# Designing a minibinder against a phage portal protein

The target is a phage portal protein from Anaerotignum.

Target sequence: MEIVFSINNNAEIMVMPAAPEFEIAEAQGNDTFQGLTVNIRMIGNKELRTMSLSSFFPSKRYPWMSPYADVNPQAYIDFFKSIKTQRIPARIVISDNNDREVLNMAVSIDNFTYKYRKNGDVDYTLDMTEYVFVRAGGING

Starting binder sequence: GRFVEAVLERLRREYPDDPRVAEAVRRYSDEQIENFLKPFDKRPDDLEHAARMFYNFAVAYAEELAAQEAAAQ

This is the structural model for those sequences.
Amino acid sequence: MEIVFSINNNAEIMVMPAAPEFEIAEAQGNDTFQGLTVNIRMIGNKELRTMSLSSFFPSKRYPWMSPYADVNPQAYIDFFKSIKTQRIPARIVISDNNDREVLNMAVSIDNFTYKYRKNGDVDYTLDMTEYVFVRAGGING
Amino acid sequence: GRFVEAVLERLRREYPDDPRVAEAVRRYSDEQIENFLKPFDKRPDDLEHAARMFYNFAVAYAEELAAQEAAAQ
Repeated sequence: MEIVFSINNNAEIMVMPAAPEFEIAEAQGNDTFQGLTVNIRMIGNKELRTMSLSSFFPSKRYPWMSPYADVNPQAYIDFFKSIKTQRIPARIVISDNNDREVLNMAVSIDNFTYKYRKNGDVDYTLDMTEYVFVRAGGING
Repeated sequence: GRFVEAVLERLRREYPDDPRVAEAVRRYSDEQIENFLKPFDKRPDDLEHAARMFYNFAVAYAEELAAQEAAAQ
């Protein structure tokens, strides 16, 4: 598995050092109305997908790292901070071991945390929500 | 550079019947493609990986940009 981000019409890309386990949440906006004699379940809209990543940015080359990744935690920190500063979406692409697309979606970066370790590695979390580009009469995926 | 040219040649071979490939490539200058492919030049012998990564990002973006242009007009 490989995780790659891009921004600004693919002007900048970052290959993540590793692909931690992740879970995609696909909630549905359903409600239950309590009637006088029976509860009624109302099926609503599909919610935007959400996911989170938690891992670290290595300060040195580890054997398990992607060969395409940067050995520079600050480069990753600057990249994700710039997304929030510019107030733009990113694109995440996750590929399997055959370079086949597992996930390809635009996302907002809802939260980014980072914590420096004494050895120079930096722990991070990323929380993101699917970003849909709006146009007249449709939804862009 | 020679790496970019090799990747684009592999891209056309990998997706020979996809009209979106030519469109996606046309949306970028040579410099933009080189900047995108820079991390993948760390393994320049793996042209398939670089070509698939470019395809995954460039085709998706081209479709989104076309949708945005339609909405903004």

Every structure here is computed, and every binding outcome is inferred from those models rather than measured.

## Helix 4 and the target's strands

Step 1 applies N56L/Q68I/A70G to the starting binder. Its Asn56 rests on target Val93, Gln68 meets target Phe133, and Ala70 has no steady contact. After these mutations, the binder is predicted to gain affinity, and the variant becomes the incumbent, on which further steps build. Leu56 keeps a backbone hydrogen bond to target Asn104 and packs against both Val93 and Glu101, while Ile68 stays on Phe133. Nonpolar side chains plausibly suit the valine and phenylalanine better than amides do, though no mutation is tested alone.

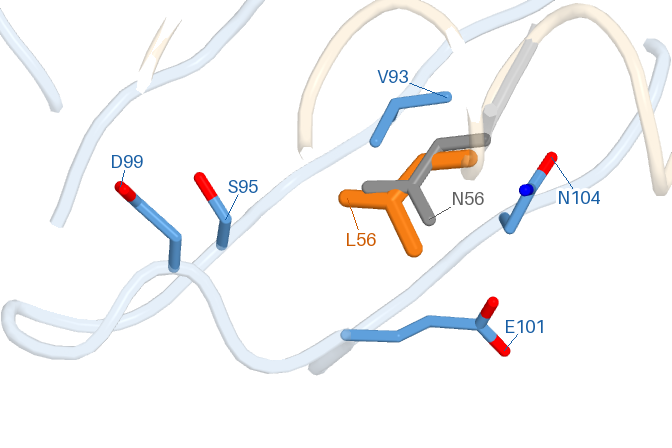
N56L near target Val93, Glu101 and Asn104, with the old side chain gray, the new one orange and target residues blue. Throughout, dashed lines are the polar contacts of just the one model drawn; the description keeps to bonds found in a majority of the models.

Step 2 tries Y28F/F36Y/E64D. Tyr28 hydrogen-bonds to target Asn10, Phe36 covers target Asn10 and Ile13, and Glu64 forms a salt bridge with target Arg91. The predicted effect is a probable impairment, so the incumbent stays. Tyr36 and Asp64 keep their partners, but Phe28 only grazes Asn10. Losing the hydroxyl, and with it the hydrogen bond, may contribute.

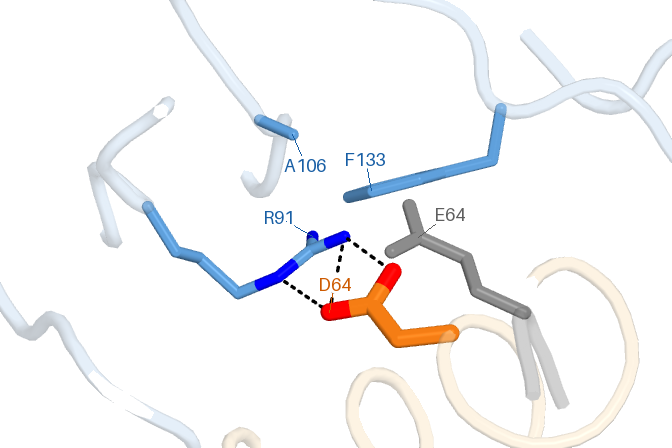
E64D beside target Arg91, Ala106 and Phe133.

Step 3 is P39V/L56P/F57I. Pro39 touches target Ile13, Leu56 lies on target Val93 and Glu101, and Phe57 sits among target Val4, Phe5, Ser6, Asn10, Arg91 and Val93. With these mutations, the modelled complex seems far more loosely bound. Val39 adds target Val15, but Ile57 reaches only Val93 and Pro56 loses its packing. Isoleucine probably underfills the ring's site, and proline may distort helix 4.

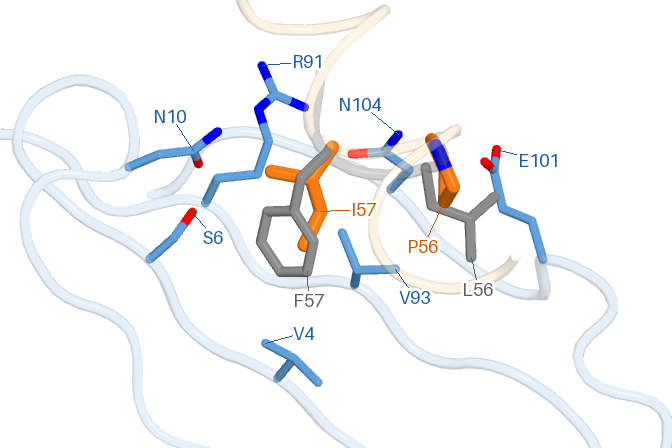
F57I and L56P near target Val4, Arg91, Val93 and Glu101.

Step 4, Y28K/F57L/E64R/A71L, replaces the hydrogen bond donor to target Asn10, the Phe57 ring, the salt bridge partner of target Arg91, and an alanine against target Arg135. The binder is expected to show a large loss in affinity. No reliable pose emerges, so any explanation is tentative, but Arg64 would put a positive charge beside Arg91.

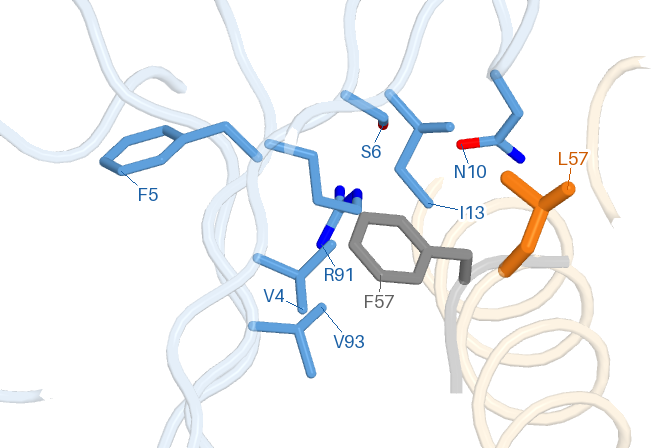
F57L laid onto the incumbent's pose, among target Val4, Ser6, Asn10 and Val93.

Step 5 introduces N35S/E48Q/E64H. Asn35 and Glu48 only brush target Ile13 and Asp99, respectively, whereas Glu64 engages target Arg91 and Phe133. The computed verdict is that binding probably suffers. Ser35 gains a hydrogen bond to the backbone of target Ala11, and His64 keeps Phe133, but the salt bridge disappears, which is the likeliest cost.

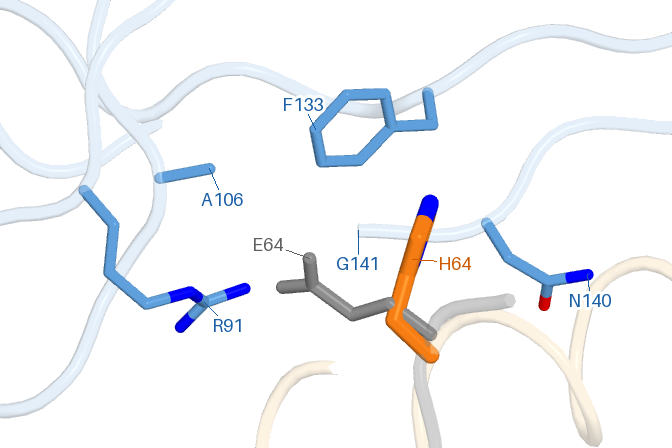
E64H with target Arg91 and Phe133.

Step 6 makes M53R/L56K/Y61F. Met53 lies against target Asp99, Leu56 against target Val93 and Glu101, and Tyr61 against target Asn9. The predicted complex seems much looser. Phe61 retains Asn9, and Arg53 forms salt bridges with target Glu2 and Asp99, yet binder His49 loses Asp99 and Lys56 merely skims the surface. The new charge pairs apparently cannot repay the lost contacts.

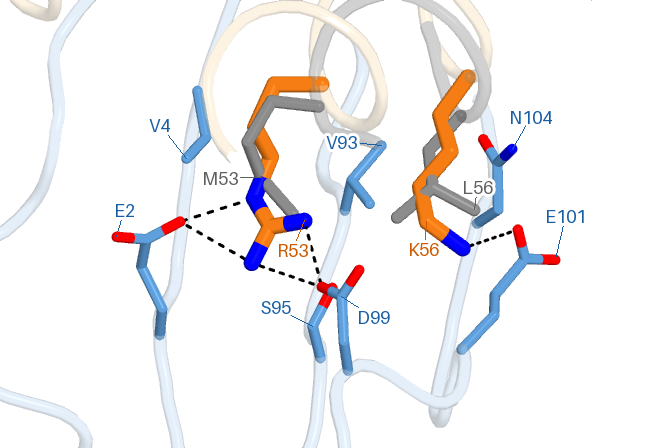
L56K and M53R near target Glu2, Val93, Asp99 and Glu101.

Step 7 tests D46L/L56E/F57L/E64I. Asp46 scarcely reaches target Tyr68, while the other three cover the patch around target Arg91 and Val93. After these mutations, predicted affinity falls far below the incumbent's. The binder cannot be placed with confidence. Possible causes include the missing ring, the missing salt bridge and a carboxylate brought near target Glu101.

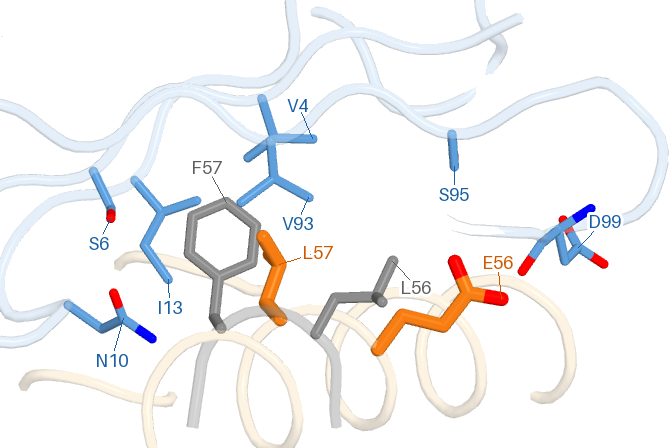
F57L and L56E with target Val4, Asn10, Val93 and Asp99.

Step 8, F57V/A71E/A72L, alters the broadly packed Phe57, Ala71 on target Arg135, and Ala72, which has no stable partner. The prediction is a probable impairment. Val57 holds only target Val93, and binder Phe40 loses target Ile13. New contacts, including Leu72 on target Ile88, seem insufficient to replace the ring.

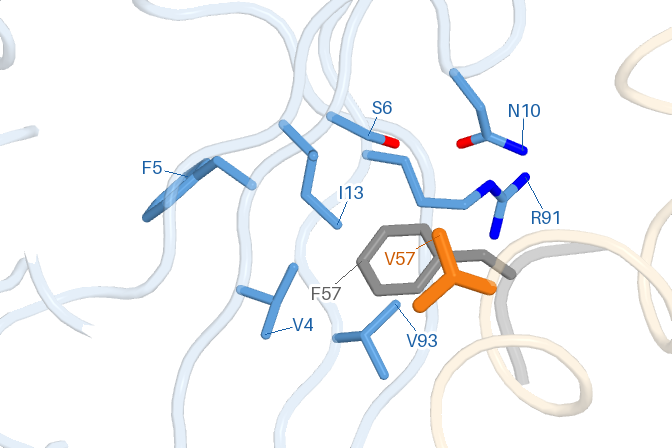
F57V among target Val4, Phe5, Ser6 and Val93.

Step 9 combines H49R/F57Q/A71Q. Besides the ring and the alanine on target Arg135, it replaces His49, which hydrogen-bonds to target Glu2 and Asp99 and leans on target Tyr68. The modelled complex appears far less tightly bound. There is no dependable pose to inspect, but a flexible, polar glutamine is probably a poor match for the valines around the ring's site.

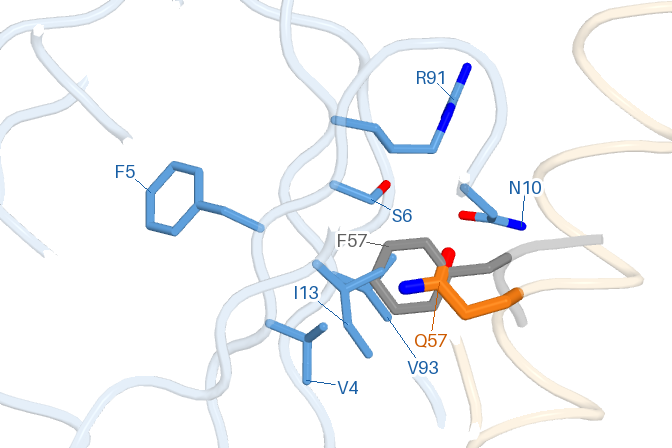
F57Q with target Val4, Asn10, Arg91 and Val93.

## Helices 3 and 4 around target Asn10 and Ile13

Step 10 is Y28A/F40A/Q73S. Tyr28 bonds to target Asn10, Phe40 spans target Ile13, Val15 and Tyr68, and Gln73 makes no lasting contact. The binder is predicted to lose a great deal of affinity. Its placement becomes uncertain, plausibly because alanines offer too little surface to stand in for two aromatic rings.

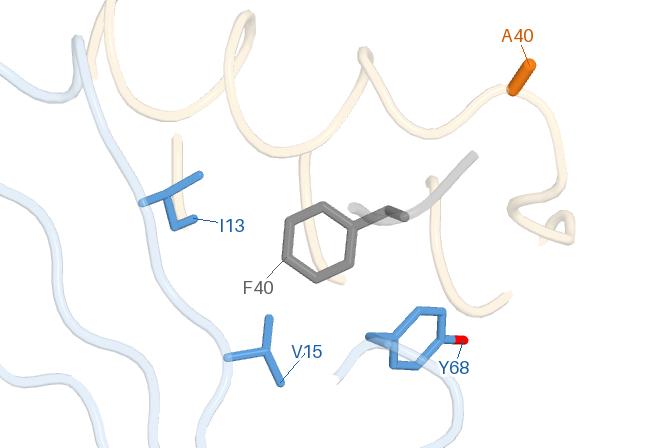
F40A laid onto the incumbent's pose, beside target Ile13, Val15 and Tyr68.

Step 11 tries F36N/P39I/E64P. Phe36 and Pro39 share target Ile13, and Glu64 pairs with target Arg91. The computed effect is a probable severe impairment. No pose is trustworthy, but on chemical grounds Asn36 offers less nonpolar surface, and Pro64 both removes a charge and may kink helix 4.

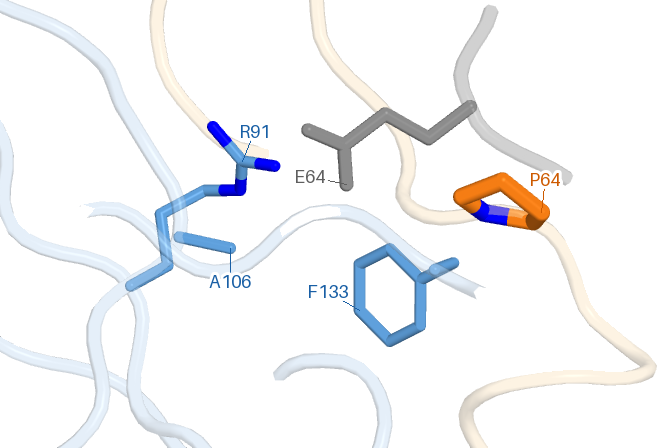
E64P laid onto the incumbent's pose, near target Arg91 and Phe133.

Step 12 makes E48L/F57H/A71L, changing a faint contact with target Asp99, the ring against target Val4 and Val93, and the alanine on target Arg135. The complex seems more loosely bound in the model. Leu48 has no steady partner, and Leu71 adds target Ala136. His57 keeps both valines and hydrogen-bonds to target Ser6, but gives up Phe5, Asn10 and Arg91, suggesting that a smaller, polar ring is only a partial substitute.

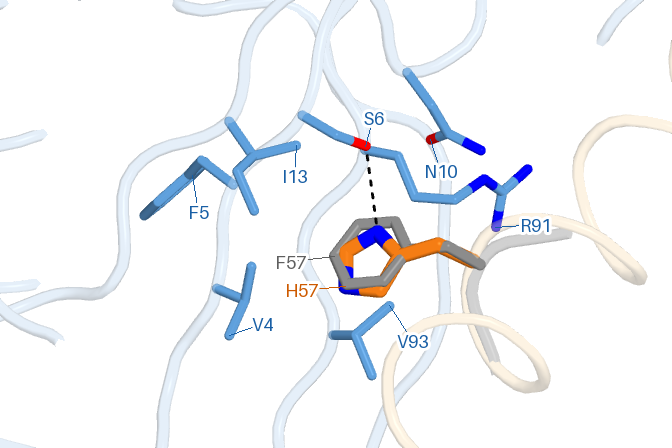
F57H beside target Val4, Ser6 and Val93.

Step 13 introduces N35R/M53I/Y61Q/A67V. Met53 rests on target Asp99 and Tyr61 on target Asn9, while Asn35 and Ala67 just brush target Ile13 and Arg135. After these mutations, the binder is expected to gain affinity, and all four pass into the new incumbent. Gln61 keeps Asn9 and hydrogen-bonds to target Asn10, Val67 packs against target Val134, and Arg35 and Ile53 touch only lightly. An amide is a natural partner for asparagines, though the added packing may matter as much.

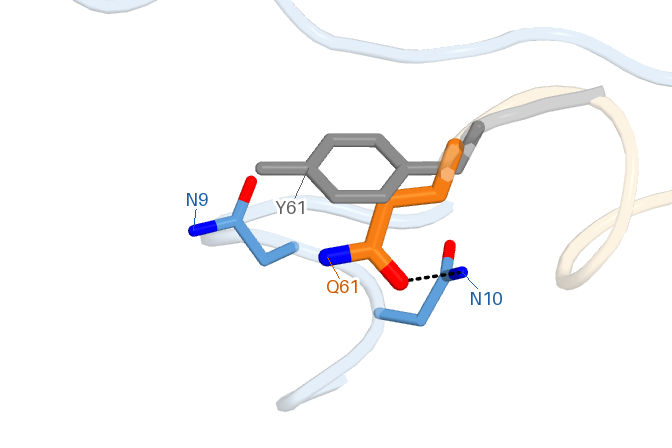
Y61Q with target Asn9 and Asn10.

Step 14 tests F36S/A58L/I68F. Phe36 covers target Asn10 and Ile13, Ala58 grazes that asparagine, and Ile68 lies on target Phe133 with a backbone hydrogen bond to target Ala136. The prediction is that binding probably weakens. Ser36 bonds to the Asn10 backbone and Leu58 adds little, while binder Pro39 and Phe40 leave Ile13 and Phe68 has no steady contact. Lost packing at both sites is the likely reason.

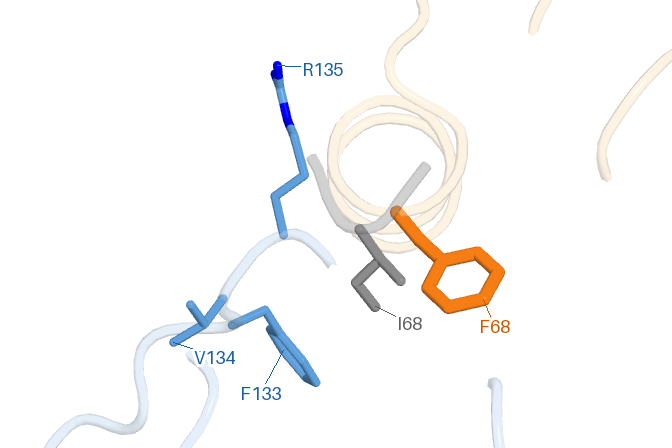
I68F near target Phe133, Val134 and Arg135.

Step 15 is H49Q/F57Y/A60T/V67E. His49 bonds to target Glu2 and Asp99, Phe57 lies across the target's strands, and Ala60 and Val67 meet target Arg91 and Val134. The modelled complex seems much more loosely held. No reliable pose shows why, although the ring's site may lack room for a hydroxyl.

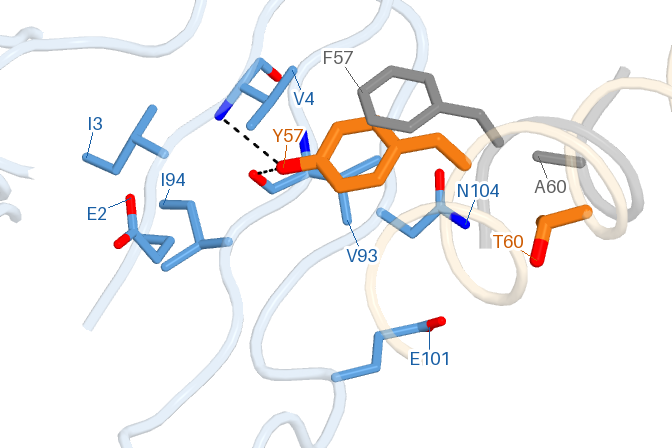
F57Y and A60T with target Val4, Val93 and Asn104.

Step 16 applies F40W/R43V/A60H/Q61Y. Phe40 and Arg43 share target Tyr68, Ala60 touches target Arg91, and Gln61 bonds to target Asn10. The binder is predicted to lose affinity relative to the incumbent. Trp40 extends to target Val4, and Val43 and His60 keep their partners. However, Tyr61 trades the Asn10 bond for a backbone bond to target Asn9, and binder Val67 leaves target Val134. Undoing contacts gained in step 13 may outweigh the larger ring's reach.

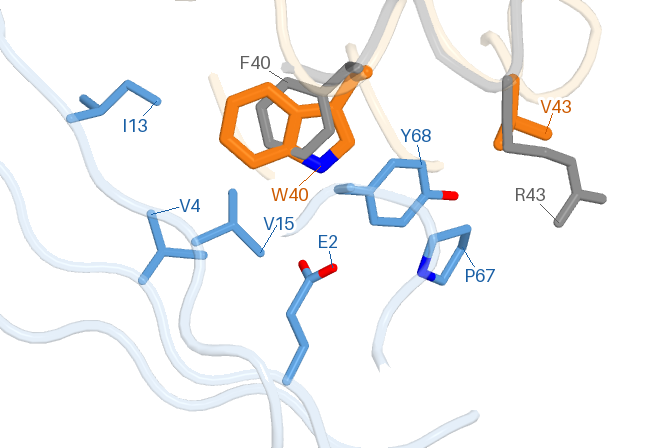
F40W and R43V near target Val4, Ile13, Pro67 and Tyr68.

## The scaffold behind the interface and the rim

Step 17, R10A/A22P/L65Q, changes residues in helices 1, 2 and 4 that have no steady contact with the target. The computed result is a probable improvement, and this variant becomes the incumbent. The new residues make no steady contact either. Elsewhere, binder Arg52 exchanges a hydrogen bond to the backbone of target Asn98 for a salt bridge with Asp99, and binder Gln61 bonds to target Asn9. The effect is presumably indirect, and the contacts do not reveal its source.

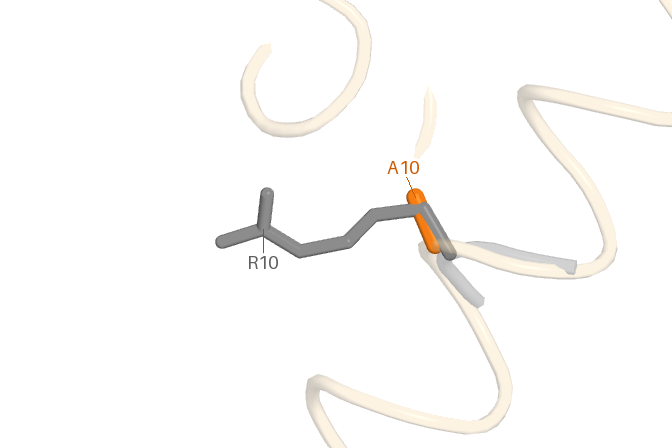
R10A, with no target residue close enough to draw.

Step 18 tries A6R/Y15F/L47P, again at positions without a lasting target partner. The modelled complex seems about as tightly bound as before, and the incumbent stays. None of the replacements engages the target, which may explain the tolerance.

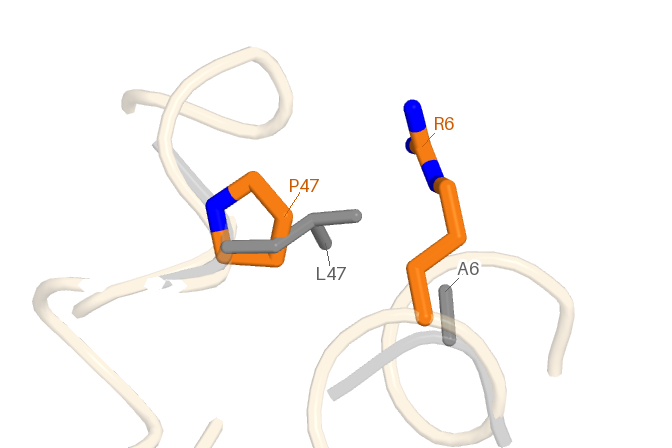
A6R and L47P, with no target residue near enough to show.

Step 19 makes F36I/D46K/I53L. Phe36 packs against target Asn10 and Ile13, Asp46 grazes target Tyr68, and Ile53 skims target Glu2, Val4, Ser95 and Asp99. After these mutations, a large loss in affinity is predicted. Ile36 keeps both partners and the other two remain marginal, but binder Phe40 loses target Ile13 and binder Phe57 loses target Phe5. The rings may be seated less well, though these shifts hardly explain the size of the loss.

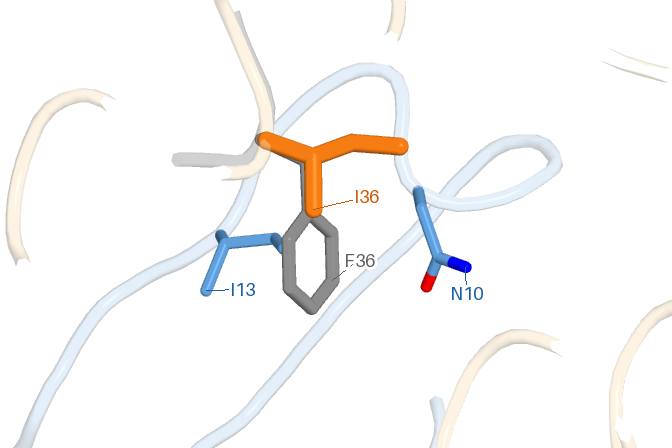
F36I beside target Asn10 and Ile13.

## The interface as a whole

The best design is the incumbent from step 17, which carries R10A/A22P/N35R/M53I/N56L/Y61Q/L65Q/A67V/Q68I/A70G. Its interface is modelled with confidence, and it is predicted to bind far better than the starting binder.

Final binder sequence: GRFVEAVLEALRREYPDDPRVPEAVRRYSDEQIERFLKPFDKRPDDLEHAARIFYLFAVAQAEEQAVIEGAAQ

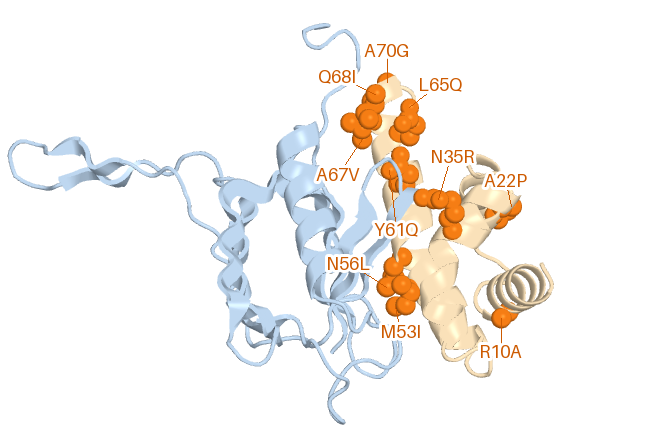
The final complex, with the target pale blue, the binder pale orange and side chains that differ from the start as orange spheres.

Because every step bundles mutations, lessons about single positions remain inferences. The predictions favor an aromatic core, with binder Phe57 on the strands around target Val4 and Val93, and binder Phe36 and Phe40 over target Ile13. Aliphatic side chains extend it, with Leu56 on target Val93 and Ile68 on target Phe133. Around this core they favor matched polar partners: Tyr28 and Gln61 for target Asn10 and Asn9, His49 for target Glu2 and Asp99, Arg52 for that same aspartate, and Glu64 for target Arg91.

The predictions disfavor every tested variant that replaces Phe36, Phe40, Phe57 or Glu64, and those that put a charge or proline at position 56. They also suggest avoiding new salt bridges or hydrogen bonds that come at the expense of nonpolar packing.